Client: The target is a response regulator transcription factor.

Target sequence: MAPLRVVIAEDQVLLRAGLSRLLQDAGMEVVGEAGDAPDLLRKVAAHHPDVAITDVQMPPDHADDGLRAAIAIRREHPGVGVLVLSQFSDERYALDLIGDDAAGVGYLLKDRVADLDAFADAVRRVAAGGSALDPEVVGLMVGRRRRDDPLQTLTPREREVLALMAEGRSNSGIADALHLSLAAVEKNVTRIFTRLDLGHEPGDHRRVLAVLTLLRAG

Starting minibinder sequence: SRELFEALRQAYGQYRYALRVAVLLIRSLRRDPSVSPEEVRAIRDLYRRELERLLRALRRAFNAYMRSLGIDPRDRPEYFEEFVREV

Co-folded model of the target and the binder:
């Protein structure tokens, strides 16, 4: 069988080379490489790959240029599968990419690359006209909670408080934003610290530790 | 601030991703008989330098975020070290 023909877009040169090698190890042929979204579009048009793989955030804007390029590829080259890699779960990006039809679409968290066999299987499914949606993103799309995550034990109110805490707001700033009394915010903050098992030593900055817990969970 | 939190979040994600790609790549190269041990070391050294660059960027974002919370990062140096240890 002929190997799958892949175009990859990654703006970091060493990461692009590393990802290209890993796809070759999985038995795929990397027929083009791009460092920005316009180049991705040119390489897809030139090479007619089975699948294009891109980050959401690509030059020039580092906002969602890669996602927009993937959507354009789906419209202009419907036989080319598109697999989008994202740093974070965002069901809006996945829904935008899917549009009316999930055939030939993948949306995975970048962390999934660590399991090369599963990643390669996802690439093959997308190239074959199937779908590869990250289970975490699917869970957000259908409103299901993540399993056994310490942040999953937080109530919706506690999550809102933690998110504002991560922005650096004081308890009074959180109270103003959520239209709560200061006492109510203080109770939520205490519950967050308890649920995340934080602040066991004098001098601990529990707010920092909570934010770091949030970052590690994402 | 929200901007500093997002910068920290992005720098953390980039460092994690780069580290995972590097680990997988080095494992792949070590199994490849056409790649000499000297070549593996040279490529590992290239990735080490890139990872060091990304780690410095992450430390800068972490320190800026800590300062935005009113905390001098030099007072709690273990916070950054523990934050990145499990990556």

Consultant: All structures and outcomes here are computed, not measured in experiments.

Client: Any binding benefit from changing the binder's arginine 2 to glutamate, aspartate 75 to leucine and tyrosine 79 to phenylalanine?

Consultant: No predicted benefit, no harm, so the starting design remains the current lead. Position 2 trades a salt bridge with target Glu167 for a like-charge pairing. Phe79 still rests against target His205 and Val208, but loses Leu209 and the hydrogen bond to His205's backbone. Position 75 makes no lasting contact either way.

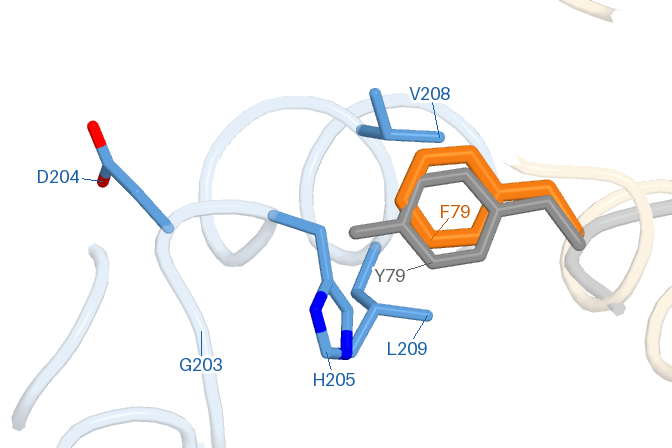
Tyrosine 79 to phenylalanine, with the old side chain gray, the new one orange, and target residues including His205, Val208 and Leu209 blue. In every panel, a dashed line is a polar contact in that particular model; the description keeps to bonds found in a majority of the models.

Client: I'd welcome your opinion on whether arginine 9 to asparagine, glycine 13 to arginine and tyrosine 17 to glutamate push affinity up or down.

Consultant: Far down, in the prediction, and no reliable binding arrangement emerges. Arg9 originally lies against target Phe88 and Leu215, Gly13 grazes Gln87, and Tyr17 meets Leu15, Lys110 and Val113. Lost packing or crowding at position 13 could be responsible, but the mutations cannot be separated.

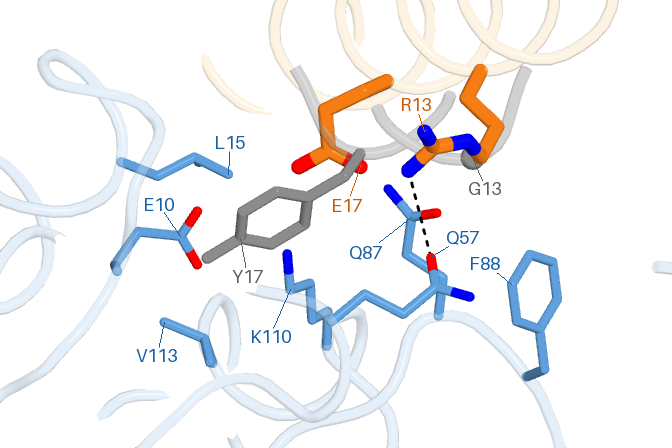
Tyrosine 17 to glutamate and glycine 13 to arginine, near target Leu15, Gln87 and Lys110.

Client: Do valine 21 to threonine and leucine 29 to glutamine strengthen binding?

Consultant: No, predicted binding gets weaker. Position 21 keeps target Gly18 but loses Leu15, while position 29 only brushes target Arg21 before and after. Threonine is shaped like valine, so its polar hydroxyl may be what suits this greasy patch poorly.

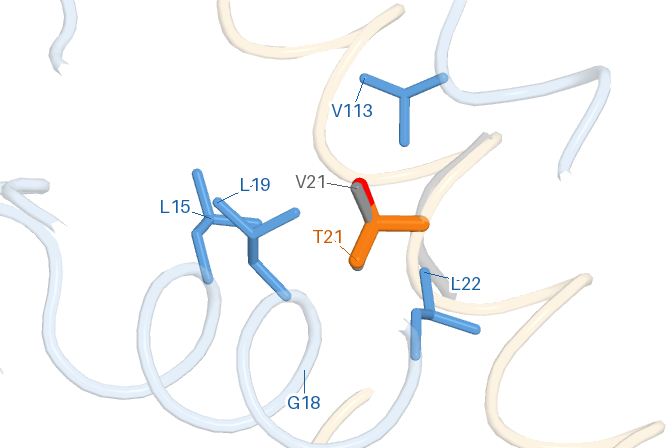
Valine 21 to threonine, near target Leu15, Gly18 and Leu19.

Client: Predict the consequence of arginine 20 to methionine, leucine 24 to phenylalanine and isoleucine 71 to leucine for target engagement.

Consultant: Probably weaker engagement. Met20 touches target Val113 but gives up the salt bridge to Asp111. Phe24 keeps target Leu22 while moving from Val113 and Ala114 to Asp115 and Leu116, and Leu71 adds target Val208. The new packing may not repay the lost charge pair.

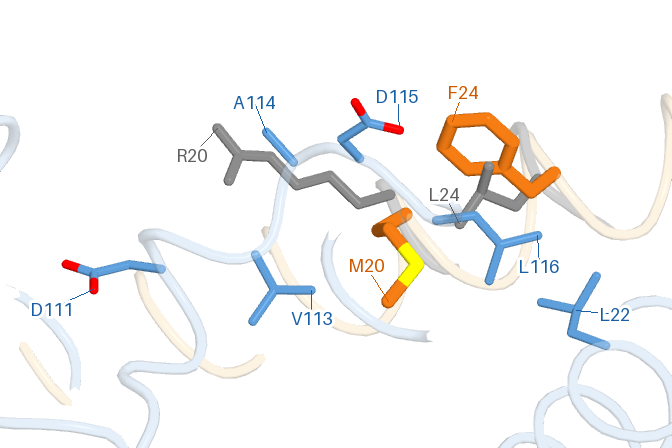
Leucine 24 to phenylalanine and arginine 20 to methionine, near target Leu22, Asp111 and Val113.

Client: Is the effect of tyrosine 17 to aspartate and glutamate 50 to aspartate on affinity positive, negative, or null?

Consultant: Negative, as modelled. Asp17 forms a salt bridge with target Lys110, but loses Leu15 and Val113 and sits near the target's negative Asp55. Position 50 keeps its contact with target Leu14. I infer that a charge pair is a poor substitute for a ring at position 17.

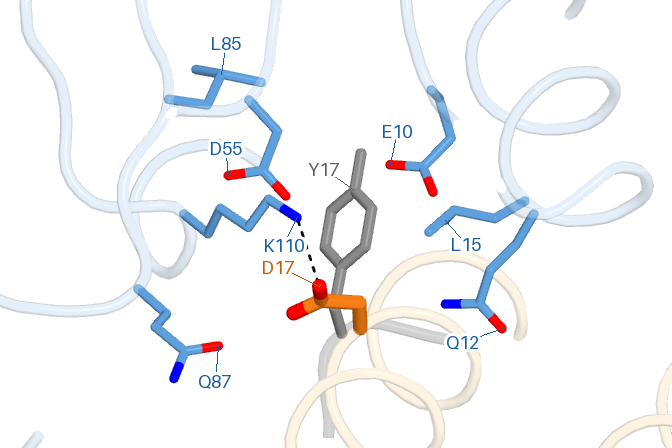
Tyrosine 17 to aspartate, near target Leu15, Asp55 and Lys110.

Client: Any binding benefit from arginine 16 to glutamate and glutamate 82 to glutamine?

Consultant: None. The pair is a predicted liability. Target Asp111 loses its salt bridges to both binder position 16 and neighbouring Arg20, which suggests it prefers positive partners. Position 82 also loses a backbone hydrogen bond with target Arg216, so the blame may be shared.

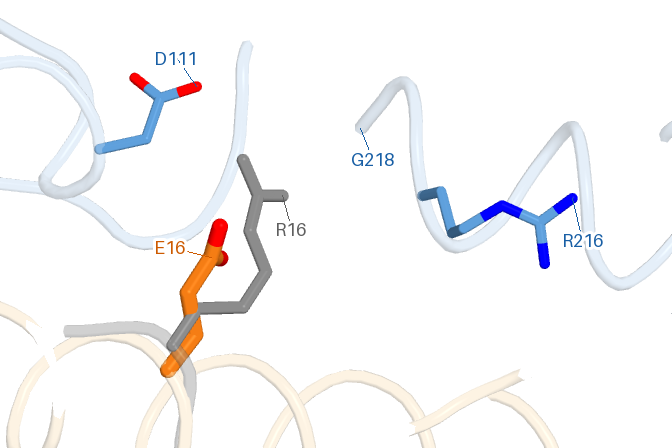
Arginine 16 to glutamate, with target Asp111 and Arg216.

Client: In your opinion, do tyrosine 17 to aspartate, tyrosine 79 to histidine and glutamate 82 to alanine push affinity up or down?

Consultant: Sharply down, by prediction, with the binder's placement too uncertain to describe. Tyr17 normally covers the target patch around Leu15, Tyr79 the one around His205, and Glu82 bonds with target Arg216. Disturbing separate anchors together may explain the size of the drop.

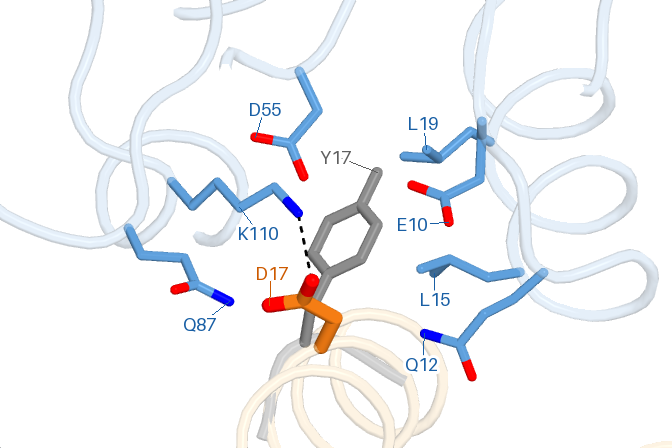
Tyrosine 17 to aspartate, near target Leu15, Leu19 and Lys110.

Client: Do tyrosine 12 to histidine and glutamate 50 to lysine strengthen binding?

Consultant: No, computed binding stays about the same. His12 only skims target Arg216, which the tyrosine leans against. Lys50 keeps target Leu14 and adds a hydrogen bond to target Gln12. The loss and gain may cancel, or both may be minor.

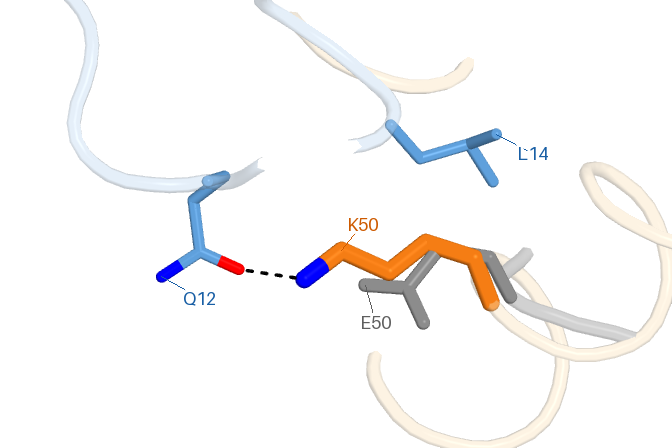
Glutamate 50 to lysine, beside target Gln12 and Leu14.

Client: What do you predict for engagement with leucine 25 to methionine, aspartate 32 to asparagine and leucine 46 to phenylalanine?

Consultant: Probably weaker engagement. Met25 meets target Gly18 and Arg21 as leucine does, and Phe46 makes fuller contact with target Leu14. Neutral Asn32, however, loses the salt bridge to target Arg21. That is the most visible cost, though it isn't isolated.

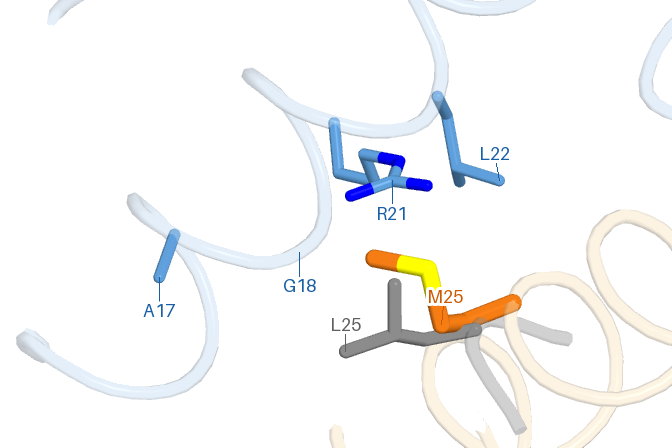
Leucine 25 to methionine, near target Gly18, Arg21 and Leu22.

Client: Is the effect of leucine 8 to lysine and valine 21 to alanine positive, negative, or null?

Consultant: Negative for predicted affinity. Ala21 no longer reaches target Leu15 or Gly18, and Lys8 swaps packing against target Leu215 for a hydrogen bond to its backbone. The binder shifts, taking its Phe5 away from target Ala166 and Val211. As with threonine, position 21 seems to miss valine's nonpolar bulk.

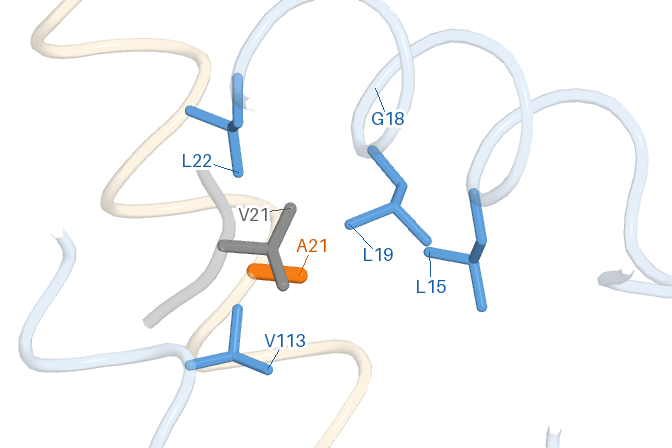
Valine 21 to alanine, near target Leu15, Gly18 and Leu19.

Client: Any binding benefit from tyrosine 17 to tryptophan and isoleucine 71 to glutamine?

Consultant: Yes, a large predicted benefit, and this design becomes the current lead. Trp17 keeps target Lys110 and Val113, exchanges Leu15 for Leu19 and Leu85, and hydrogen bonds to Glu10. Binder Arg20 trades its salt bridge for hydrogen bonds to the target backbone at Lys110 and Asp111. The larger ring plausibly fills this site better, although position 71, moving from target His205 to Val208, may contribute.

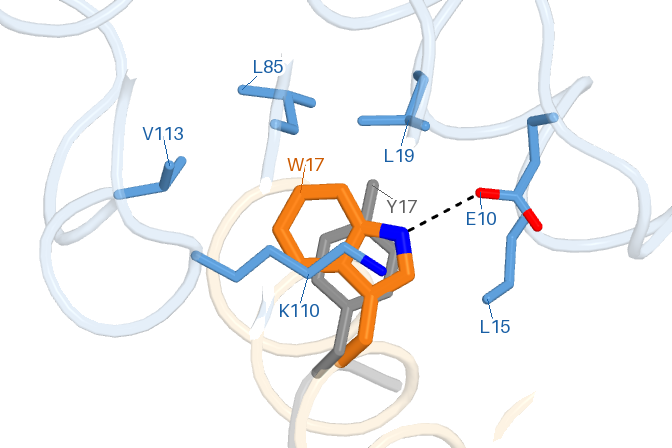
Tyrosine 17 to tryptophan, among target Glu10, Leu19, Leu85, Lys110 and Val113.

Client: On that new lead, would you say phenylalanine 5 to arginine and tryptophan 17 to phenylalanine push affinity up or down?

Consultant: Down, according to the prediction. Phe17 retains target Lys110 and Val113 but loses Leu19, Leu85 and Glu10, and binder Arg20 loses its bonds to the target backbone. Arg5 keeps target Ala166 and Leu215 but not Leu214. This fits a preference for the larger ring at 17, without proving it.

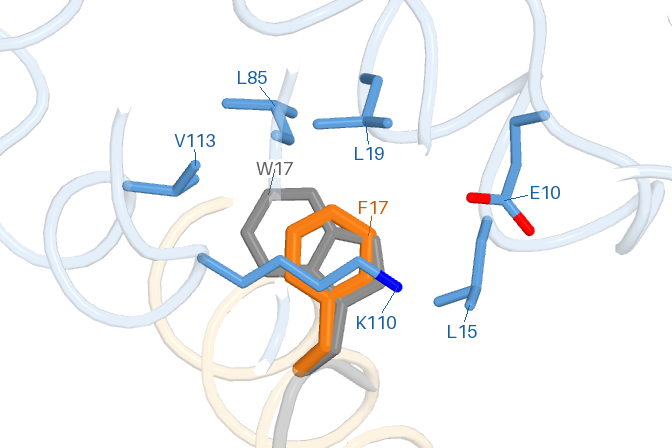
Tryptophan 17 to phenylalanine, among target Leu19, Leu85, Lys110 and Val113.

Client: Do leucine 24 to tyrosine and arginine 31 to tryptophan strengthen binding?

Consultant: No, modelled binding gets much weaker, and there is no trustworthy structure to explain it. In the current lead, Leu24 sits against target Leu22 and Asp115, while Arg31 has no stable partner. Both designs with an aromatic residue at 24 fare worse, so space may be limited there, but both carry other mutations.

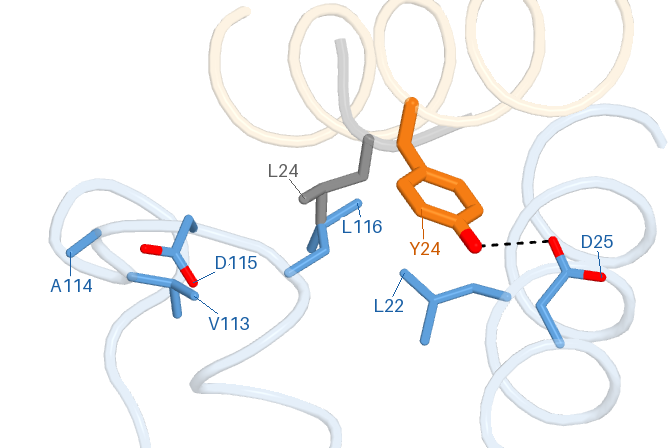
Leucine 24 to tyrosine, near target Leu22, Val113 and Asp115.

Client: Predict the consequence of arginine 2 to lysine and glutamate 82 to arginine for target engagement.

Consultant: Probably no change, so neither is kept. Lys2 still touches target Glu167, without the salt bridge, and Arg82 loses the backbone hydrogen bond with target Arg216. Together with the earlier glutamate at position 2, this suggests the bridge to Glu167 is dispensable.

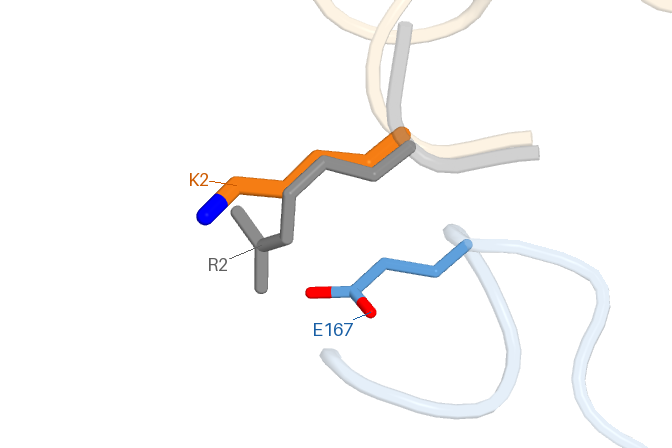
Arginine 2 to lysine, beside target Glu167.

Client: Is the effect of alanine 18 to methionine, methionine 66 to phenylalanine and arginine 67 to glutamate positive, negative, or null?

Consultant: Positive for predicted affinity, and all three join the current lead. Ala18 touches only target Leu15, whereas Met18 also reaches Gln12 and Leu14. Binder Trp17 gains target Leu15 and loses its hydrogen bond to Glu10, so that bond seems inessential. Position 66 stays on target Val208, and 67 makes no lasting contact. Methionine's longer reach is a plausible cause, though the credit cannot be divided.

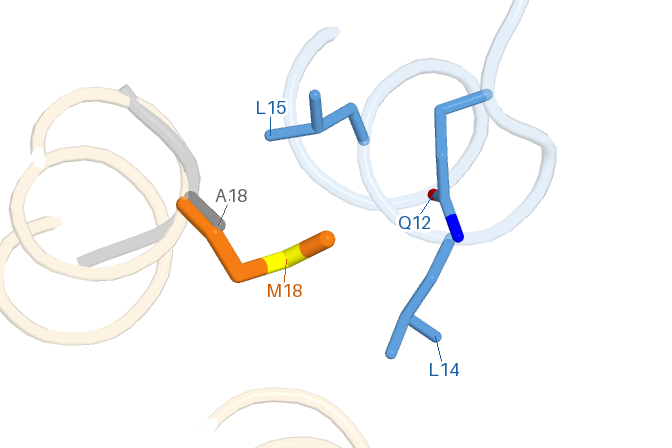
Alanine 18 to methionine, beside target Gln12, Leu14 and Leu15.

Client: Any binding benefit from phenylalanine 5 to methionine and tyrosine 12 to glutamine?

Consultant: Neither benefit nor harm is expected, and the current lead stands. Met5 holds target Ala166 and Leu215 but loses Val211. Binder position 12 leaves target Arg216 and merely grazes Leu215. Neither ring appears indispensable.

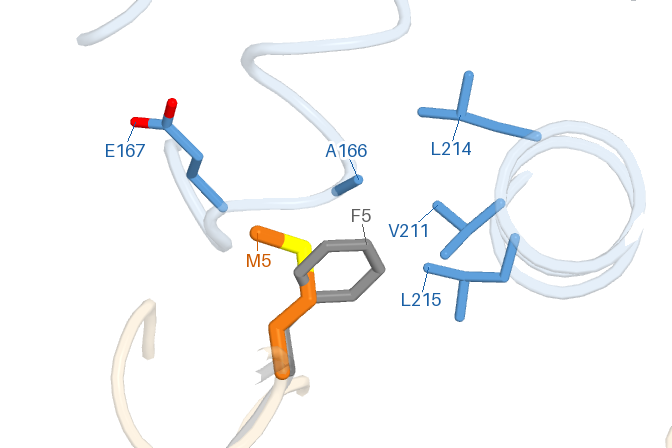
Phenylalanine 5 to methionine, near target Ala166, Val211 and Leu215.

Client: I'd welcome your view on whether leucine 25 to lysine, leucine 46 to phenylalanine and tyrosine 79 to leucine push affinity up or down.

Consultant: Far down, as computed. Leu79 still touches target His205 but loses the hydrogen bond to it, along with Val208 and Leu209. Lys25 keeps target Arg21, a like charge, and exchanges Leu22 for Gly18. Phe46 stays on target Leu14. Since phenylalanine is tolerated at 79, losing the ring may matter, as may the new charge at 25.

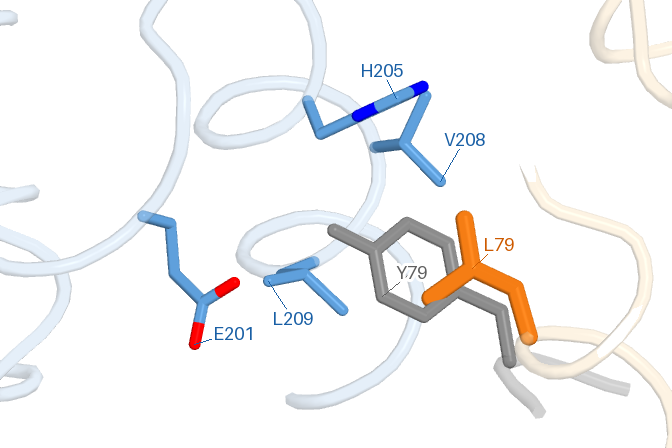
Tyrosine 79 to leucine, near target His205, Val208 and Leu209.

Client: Which design is best overall?

Consultant: The one carrying tyrosine 17 to tryptophan, alanine 18 to methionine, methionine 66 to phenylalanine, arginine 67 to glutamate and isoleucine 71 to glutamine. It is predicted to bind far better than the start, with a confidently modelled interface.

Its sequence: SRELFEALRQAYGQYRWMLRVAVLLIRSLRRDPSVSPEEVRAIRDLYRRELERLLRALRRAFNAYFESLGQDPRDRPEYFEEFVREV

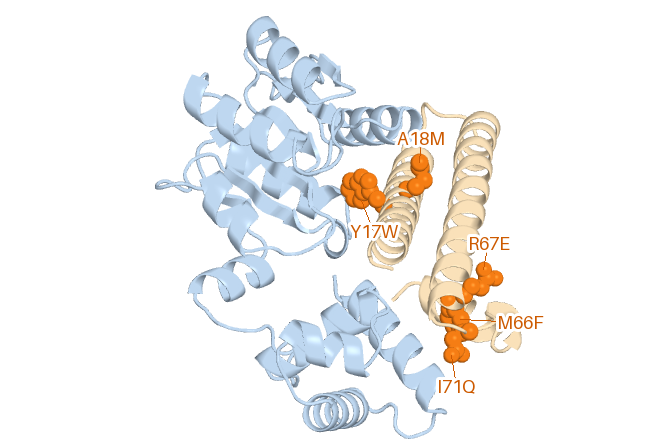
The whole final complex, with the target pale blue, the binder pale orange, and side chains that differ from the start as orange spheres.

Client: What does this target want from a binder?

Consultant: The mutations come in groups, so preferences at single positions are inferences. Above all, the predictions favor nonpolar coverage around target Leu15, Leu19, Leu85 and Val113: tryptophan at binder position 17, methionine at 18 and valine at 21, with leucines at 24 and 25 against target Leu22. At the other patch, they favor tyrosine or phenylalanine at 79 against target His205 and Val208, and nonpolar residues at 5 and 8 against target Leu215.

They also favor keeping binder Arg16 and Arg20 beside target Asp111, and binder Asp32 opposite target Arg21. Binder positions 2, 12 and 50 look more forgiving. The predictions argue against an acid at 16 or 17, a smaller or polar residue at 21, an aromatic ring at 24, and giving up established packing merely to gain a salt bridge or hydrogen bond.